A tyrosine near the N terminus, surrounded by leucines and isoleucines, marked the binding site on the target, a ribose-phosphate pyrophosphokinase-like domain-containing protein from Vulcanisaeta. The binder was an antibody Fv. All structures and binding effects described here were computed, not measured.

Target sequence: MVGSSLIVAKYLVASFPWSSDVGIDVANALGLTHVVLETKQFPDGESYVRYPVDVSTYDGLILIQRAYPEQNTRLIQAMLAIHAARDLGVKHVHVILPYLPTQGRTGGLGTVSQ

Starting Fv: VH: QVQLVQSGAEVKKPGSSVKVSCKASGGDILLSAISWVRQAPGQGLEWMGWIFPLFDQKNYAQKFQGRVIITADESSNTAYMELNSLKSEDTAVYYCAKTLLYFKNDNGEEYPNDGEIWGQGTMVTVSS VL: DIVLTQTPLSLPVSLGDQASISCRSSQSLLDSNGNNFLHWYLQKPGQSPKLLIYKASNRYSGVPDRFSGSGSGTDFTLKISRVEAEDLGVYFCSQDLPDYPETFGAGTKLELK

Here is the predicted structure of the unmutated complex.
Amino acid sequence: MVGSSLIVAKYLVASFPWSSDVGIDVANALGLTHVVLETKQFPDGESYVRYPVDVSTYDGLILIQRAYPEQNTRLIQAMLAIHAARDLGVKHVHVILPYLPTQGRTGGLGTVSQ
Amino acid sequence: QVQLVQSGAEVKKPGSSVKVSCKASGGDILLSAISWVRQAPGQGLEWMGWIFPLFDQKNYAQKFQGRVIITADESSNTAYMELNSLKSEDTAVYYCAKTLLYFKNDNGEEYPNDGEIWGQGTMVTVSS
Amino acid sequence: DIVLTQTPLSLPVSLGDQASISCRSSQSLLDSNGNNFLHWYLQKPGQSPKLLIYKASNRYSGVPDRFSGSGSGTDFTLKISRVEAEDLGVYFCSQDLPDYPETFGAGTKLELK
């Protein structure tokens, strides 16, 4: 596929609450709408993730999650959000896992495509 | 605003390869659609190919397919264009550019403040 | 590939003149949403190209209102109402219609008489 195929796709940026600052910056850089995911952790340790909007109208999703601290919990949250989006018909899910601040030397954004 | 700074001029022999770098600052290369465009002396602009690292997508112009390799290194915030099997007609200024994005949405036409930015260009001279 | 034909290739002017540059596409650049994927650039000597007009008629940020773009489908025009010294250089049209490789016109050199 040549040129601008992504230009015709409808994308949403969604971030977890701890990652909303990065989500806002990414959305602004791409000119996309940003939403913050609803998260709950129940007393038994289960995690729930919910989109605050109807994501079924989007072709693609850019998901932002800082996986630190509590790396295992946050990675599980990200996997739940990916799974929920795909179940709702979203075809393309891209995950940005921001690194901790590194005084501007290394780090920044990293990706996992699905 | 994103800025793009390219590597310095190069003089190459026919049959060799060149790799031009394009370092981004003021933004993340991951979030940029980067095009490579060349301009032979006294001539017009020729699109070579395109990369968008966030979406893991790249495309090459048919003329350069098999000779050009476009990559991005997120850790160094740098895009690269490598052109192999150089000929004298490859003598040109090579530009990288962050291009406008047109995502499908309600209007799909809003741009960031730094919407389109070009690097300063890299002169590549191919001579015997 | 989509061919863009610019006329004239050279446009001598005096400062204060009105200038008009044509770009014709080998196929329509209009999509089903009413967007024309035709853009205009200015390249001054020794500089990289700068975007002036996007989607046929929209002035890019910081571009003076003496520049205007018009046209649709296959025929497009860039007009400069009063040429200033800073406007001299080579003007290119470009197209980036989805699913097609980007292409450029050959350029129009705006120069003093």
């Amino acid at each position: 596929m040549v040129g601008s195929s992504l230009i015709v796709a409808k994308y949403l940026v969604a971030s977890f609450p701890w990652s909303s600052d990065v989500g806002i910056d990414v959305a602004n850089a791409l000119g996309l709408t940003h939403v913050v995911l609803e998260t709950k952790q129940f007393p038994d340790g289960e995690s729930y993730v919910r989109y605050p909007v109807d994501v079924s109208t989007y072709d693609g999703l850019i998901l932002i999650q800082r996986a630190y601290p509590e790396q295992n919990t946050r990675l599980i949250q990200a996997m739940l959000a990916i799974h929920a989006a795909r179940d709702l018909g979203v075809k393309h899910v891209h995950v940005i896992l921001p690194y901790l601040p590194t005084q501007g030397r290394t780090g920044g954004l990293g990706t996992v495509s699905q | 605003q994103v800025q793009l700074v390219q590597s310095g001029a190069e003089v190459k022999k026919p049959g060799s390869s060149v790799k031009v770098s394009c370092k981004a600052s003021g933004g993340d290369i991951l979030l940029s659609a980067i095009s490579w465009v060349r301009q032979a002396p006294g001539q017009g602009l020729e699109w070579m190919g395109w990369i968008f690292p966030l979406f893991d997508q790249k495309n090459y112009a048919q003329k350069f397919q098999g000779r050009v390799i476009i990559t991005a290194d997120e850790s160094s915030n740098t895009a690269y264009m490598e052109l192999n099997s150089l000929k004298s007609e490859d003598t040109a200024v090579y530009y990288c550019a962050k291009t406008l994005l047109y995502f499908k949405n309600d209007n799909g036409e809003e741009y960031p403040n730094d919407g389109e930015i070009w690097g300063q260009g890299t002169m590549v001279t191919v001579s015997s | 590939d989509i061919v863009l034909t610019q006329t004239p290739l050279s446009l001598p002017v005096s400062l204060g003149d009105q200038a008009s540059i044509s770009c014709r596409s080998s196929q329509s650049l209009l999509d089903s949403n009413g967007n024309n994927f035709l853009h205009w650039y200015l390249q001054k000597p020794g500089q990289s190209p700068k975007l002036l007009i996007y989607k046929a008629s929209n002035r890019y940020s910081g571009v003076p209102d003496r520049f205007s773009g018009s046209g649709s489908g296959t025929d497009f025009t860039l007009k400069i109402s009063r040429v200033e010294a800073e406007d001299l250089g080579v003007y290119f049209c470009s197209q980036d219609l989805p699913d097609y490789p980007e292409t450029f016109g050959a350029g129009t050199k705006l120069e003093l008489k």

Antibody residues are labelled HC (heavy chain) or LC (light chain) and numbered sequentially along each chain; all others belong to the target. In the starting model, HC L30 and HC L31 of CDR-H1 lay against target L109, HC L54 and HC F55 of CDR-H2 met target I62, and CDR-H3 ran along target I7 to Y11. This Fv served as the first working design, against which mutants were compared until one replaced it.

The first mutant, HC F103Q/K104Y with LC D99I, had much lower predicted affinity. HC F103 had rested against target Y11, L30 and L32 and shared a backbone hydrogen bond with I7, while HC K104 lay along V8, A9 and K10. LC D99 had only grazed the target's N terminus. The mutant could not be placed reliably. A polar amide may be a poor substitute for a ring in that nonpolar patch, but the three mutations were not separated.

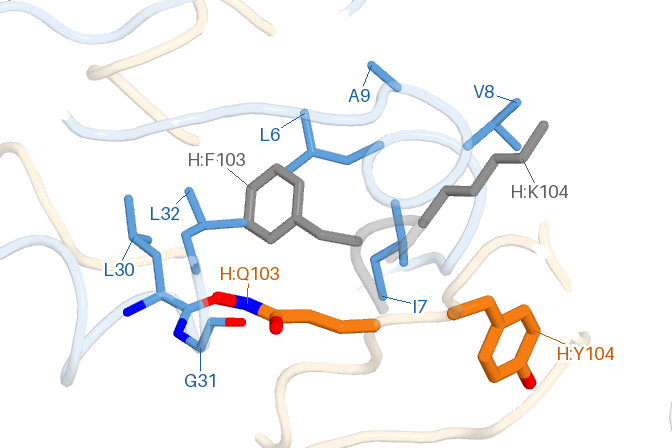
HC F103Q/K104Y near target I7, V8, A9, L30 and L32, with old side chains gray, new ones orange and target residues blue. Throughout, dashed lines are the polar contacts of just the one model drawn; a bond that most other predictions lack is treated as absent in the text.

HC W50Y was predicted to be neutral and was not kept. The tryptophan had brushed target G3 and L6, whereas the tyrosine leaned on M1. At this stage, either aromatic ring seemed acceptable beside the target's N-terminal segment.

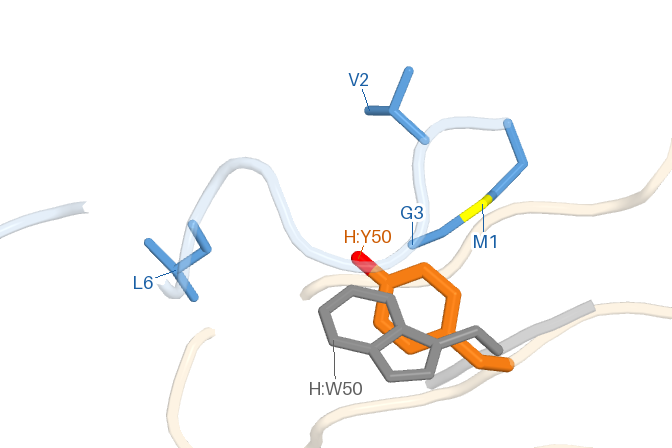
HC W50Y beside target M1, V2, G3 and L6.

Combining HC L54R/N59G with LC L97V was expected to reduce affinity greatly. HC L54 had sat against target I62 and I96, and HC N59 against M1 and V2; LC L97 had no consistent partner. No dependable complex emerged. Forcing a charged arginine against two isoleucines is a plausible cost, as is removing the asparagine side chain.

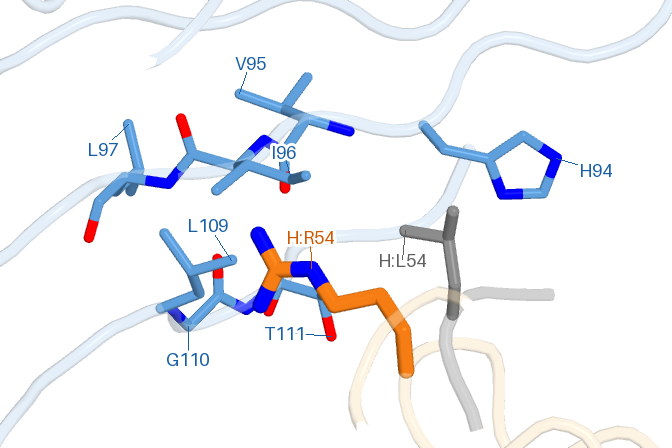
HC L54R overlaid on the earlier pose, near target H94, I96, L109 and T111.

Predicted affinity was far lower for HC L101F/F103Y with LC P98S. Beforehand, HC L101 had skimmed target L30, HC F103 had occupied the patch of Y11, L30 and L32, and LC P98 had touched V8. The new binding mode was uncertain. Extra bulk and a hydroxyl might crowd the leucines, and serine would give up proline's restraint on CDR-L3.

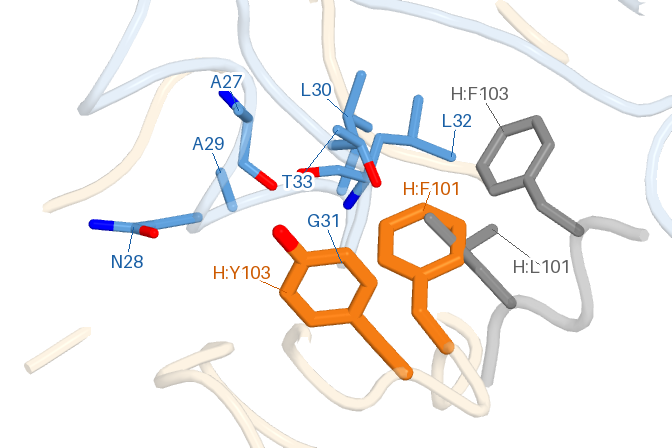
HC L101F/F103Y superimposed on the earlier pose, with target A29, L30, G31 and L32.

On its own, HC L100D was predicted to be strongly deleterious. The leucine had made only glancing contact with target I7, and the mutant gave no trustworthy pose, so direct contacts hardly explain the size of the effect. Perhaps the leucine supported the shape of CDR-H3 in surroundings unsuited to a carboxylate.

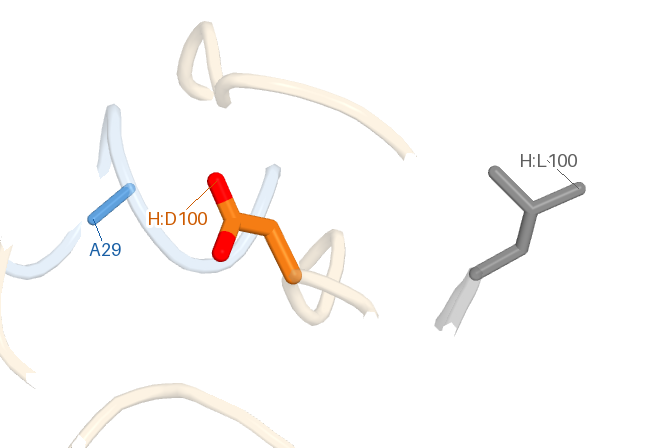
HC L100D laid onto the earlier pose, with target A29.

The mutant HC D28E/L54I/F103P had lower predicted affinity. HC E28 still met target L109, and HC I54 retained I62 and I96 while adding a backbone hydrogen bond to H94. HC P103, however, touched G31 in place of Y11, L30 and L32, and the hydrogen bond with I7 disappeared, possibly because proline lacks a backbone NH. The antibody shifted, bringing HC F52 onto target I7 and L30 and taking HC F55 off H94.

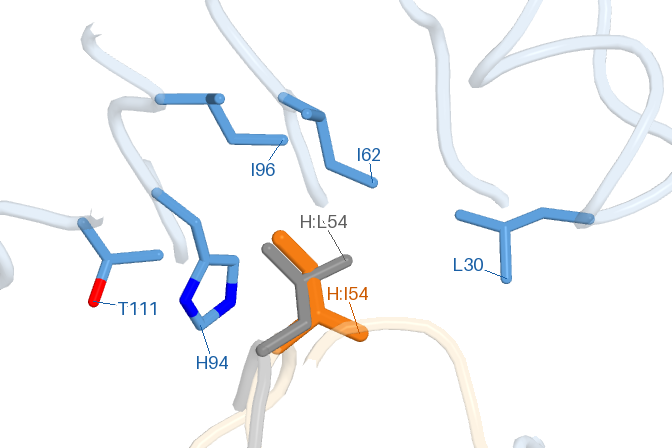
HC L54I among target L30, I62, H94, I96 and T111.

HC L54D/P112M with LC P98S was expected to reduce affinity. HC L54 had covered target I62 and I96, LC P98 had met V8, and HC P112 had made no lasting contact. The mutant's placement was unresolved, but both contacting residues had become polar opposite aliphatic partners, a likely mismatch. The starting Fv remained the working design.

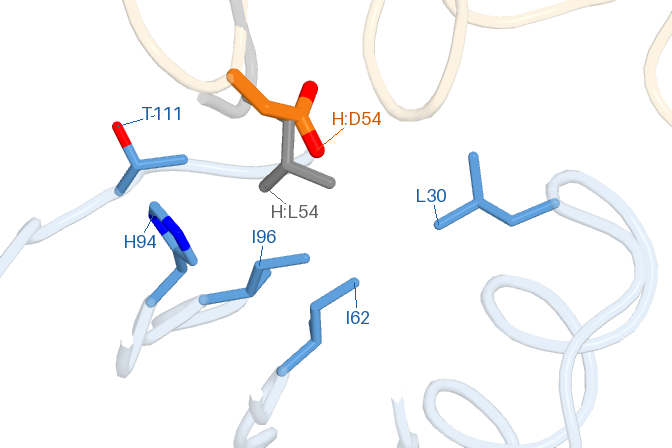
HC L54D overlaid on the earlier pose, near target I62, H94 and I96.

The single mutation HC P53R was predicted to be beneficial and entered the working design. The CDR-H2 proline had no regular target contact, and the arginine just reached T111. Elsewhere, HC W50 gained target S4, while HC N59 lost M1 and HC Y102 lost I7. These small changes offer no clear explanation, though replacing proline may have let the loop settle differently.

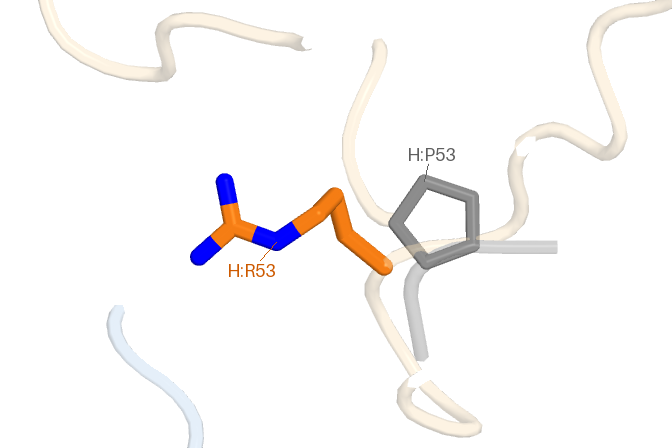
HC P53R, with no target residue close enough to be drawn.

Adding HC S32M and LC D31Y/Y100F gave higher predicted affinity, and all three were carried forward. LC Y31 now lay against target V8, which the aspartate had not engaged. An aromatic face suits a valine, making this a reasonable, though unisolated, source of the gain. LC F100 preserved the tyrosine's backbone hydrogen bonds with target M1 and V2, and HC position 32 had no stable contact before or after.

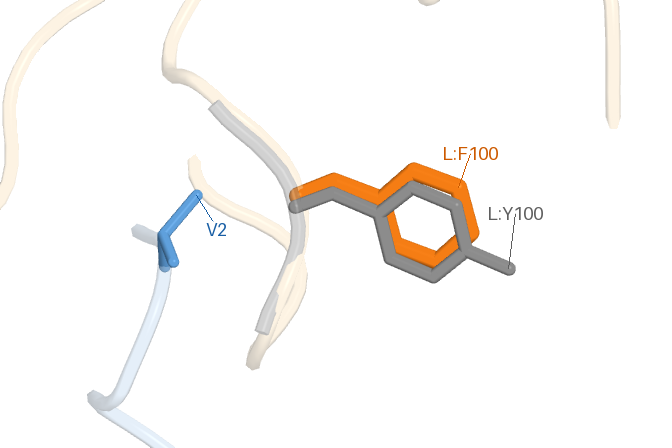
LC Y100F next to target V2.

HC Y111V with LC L30V/D96N was expected to enhance affinity, and this mutant became the working design. Neither position that became valine engaged the target. LC D96 had shared a backbone hydrogen bond with target M1, whereas LC N96 lightly touched S5 and L6. HC W50 traded M1 for S5, HC Y102 gained L6 and HC E110 gained V8, while HC Q57 left L6 and HC N59 lost its hydrogen bond to V2. Together, the mutations apparently moved the grip from the target's very tip toward S5 through V8.

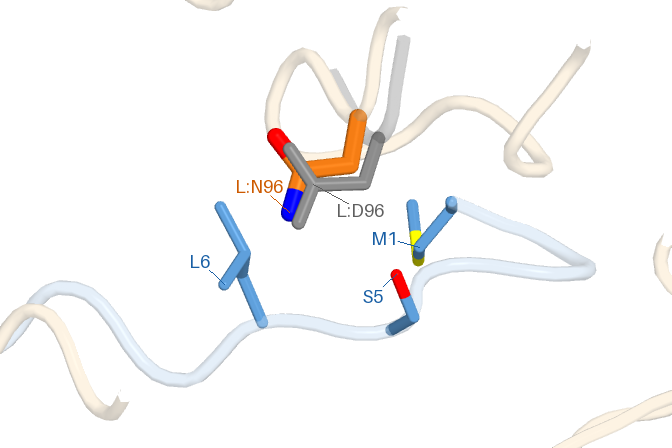
LC D96N with target M1, S5 and L6.

LC F100E left predicted affinity essentially unchanged and was not adopted. Phenylalanine had grazed target G3, S4 and S5, and glutamate similarly grazed V2, G3 and S4. Although HC W50 lost target I7, and HC Y102 and LC F37 lost L6, this peripheral position seemed to tolerate a charge.

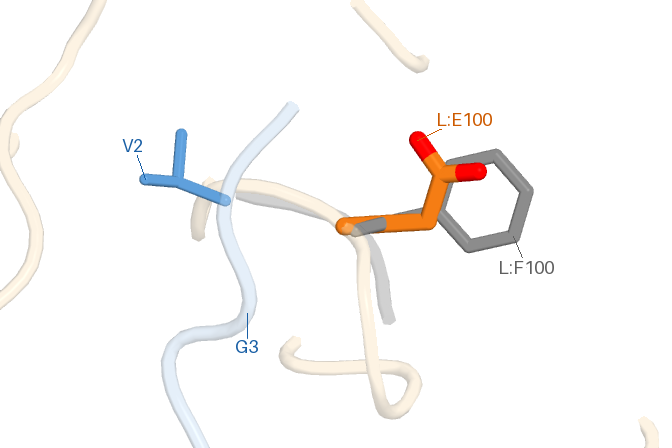
LC F100E beside target V2 and G3.

For HC F103V/N105W with LC Y31W, predicted affinity fell sharply. HC V103 kept target I7 but gave up Y11 and L32. HC W105, replacing an asparagine that had brushed K10, took over those two residues, touched A9 and hydrogen-bonded to the L30 backbone. LC W31 lost the tyrosine's contact with V8. As the antibody shifted, it gained some contacts, but HC L101 left target L30, HC Y102 left L6 and HC K104 left A9. Covering the same patch from another position evidently did not compensate.

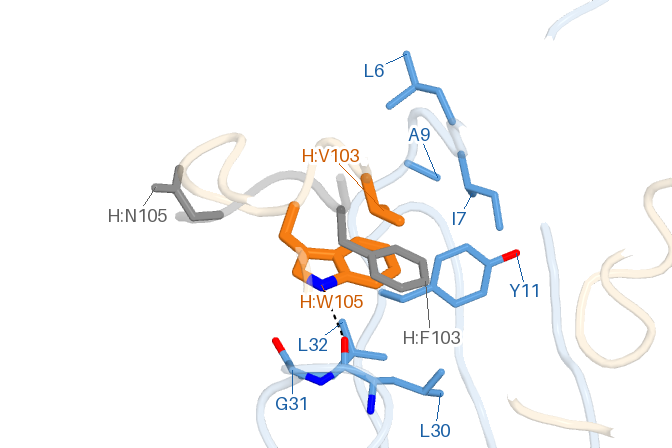
HC F103V/N105W near target I7, A9, Y11, L30 and L32.

HC M32N with LC N96D/F100Y was predicted to be highly deleterious. Both LC mutations restored starting residues, yet their earlier backbone hydrogen bonds did not return. LC D96 skimmed target S4 instead of S5 and L6, LC Y100 skimmed V2 and G3, and HC position 32 still had no partner. HC L30 gained target G110, but HC W50 lost S5, HC L101 lost L30 and HC Y102 lost L6, suggesting a largely indirect cost.

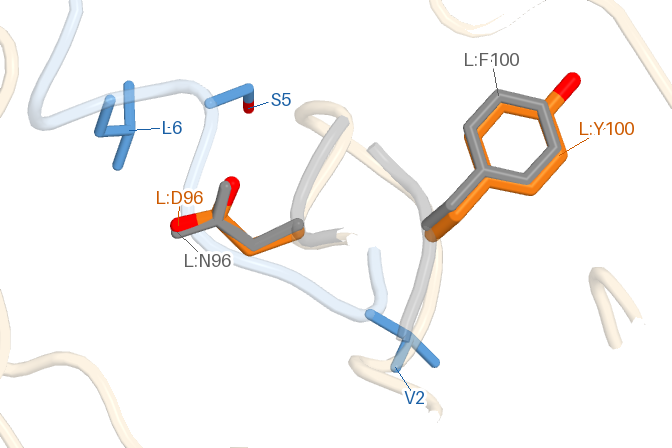
LC N96D/F100Y with target V2, S5 and L6.

A large drop in predicted affinity followed HC L31G/L100H/L101D. HC L31 had rested on target V26 and A29, and HC L101 on L30, all helical residues, while HC L100 had lightly touched L6. The mutant yielded no reliable complex. Replacing three leucines probably stripped nonpolar cover from the helix and may also have unsettled the antibody loops.

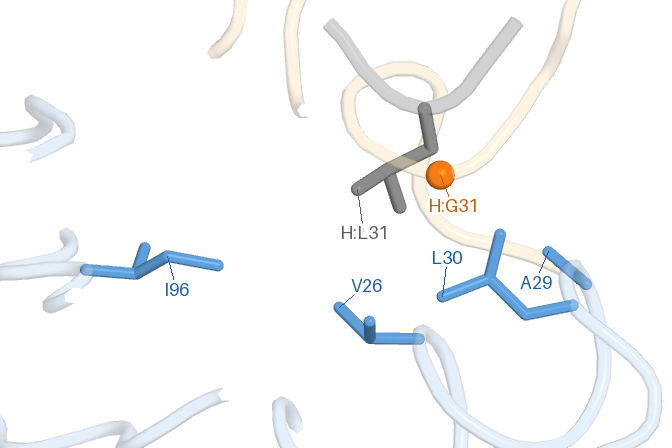
HC L31G facing target V26, A29, L30 and I96.

HC L31R/F103Y with LC Y31W was expected to reduce affinity severely. HC L31 had contacted target V26 and A29, HC F103 had contacted I7, Y11 and L32, and LC Y31 had contacted V8. New contacts could not be assigned with confidence. Each replacement was larger, and the arginine brought charge to a nonpolar helix face, so crowding and desolvation may both have contributed.

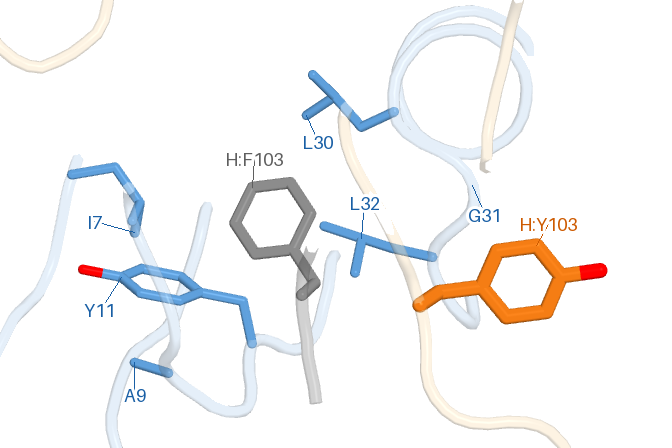
HC F103Y superimposed on the earlier pose, near target I7, Y11, L30 and L32.

The best design overall was therefore the working design carrying HC S32M/P53R/Y111V and LC L30V/D31Y/D96N/Y100F. Its predicted affinity was far higher than that of the starting Fv, and its interface was modelled with confidence.

Final Fv: VH: QVQLVQSGAEVKKPGSSVKVSCKASGGDILLMAISWVRQAPGQGLEWMGWIFRLFDQKNYAQKFQGRVIITADESSNTAYMELNSLKSEDTAVYYCAKTLLYFKNDNGEEVPNDGEIWGQGTMVTVSS VL: DIVLTQTPLSLPVSLGDQASISCRSSQSLVYSNGNNFLHWYLQKPGQSPKLLIYKASNRYSGVPDRFSGSGSGTDFTLKISRVEAEDLGVYFCSQNLPDFPETFGAGTKLELK

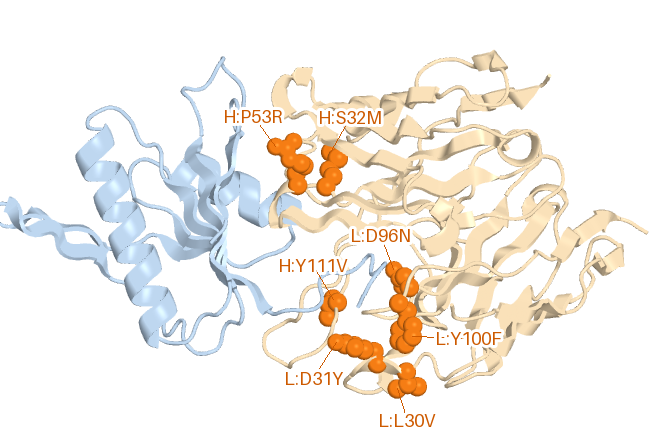
The final complex, with the target pale blue, the binder pale orange and side chains that differ from the start as orange spheres.

Overall, the predictions favored nonpolar cover over the target's helix and strands: leucines at HC 31 and HC 101 against V26, A29 and L30, an aliphatic residue at HC 54 against I62 and I96, and phenylalanine at HC 103 against I7, Y11 and L32. Every mutant that replaced HC F103 fared worse, although each carried other mutations too. HC L30, HC F52 and HC F55 extended this surface, and HC D106 formed a salt bridge with target K10, but these four were never varied.

Along the target's N-terminal loop, the favored design placed HC W50 against S4, S5 and I7, HC K104 along V8 to K10, LC Y31 on V8 and a neutral LC N96 near S5 and L6. Arginine at HC 53 was the only individually isolated gain, while LC 100 accepted either phenylalanine or glutamate. The predictions argued directly against aspartate at HC 100 and, through combined mutants, against charge at HC 31, HC 54 or HC 101, serine at LC 98, and enlarging the aromatic residues at HC 103 and LC 31.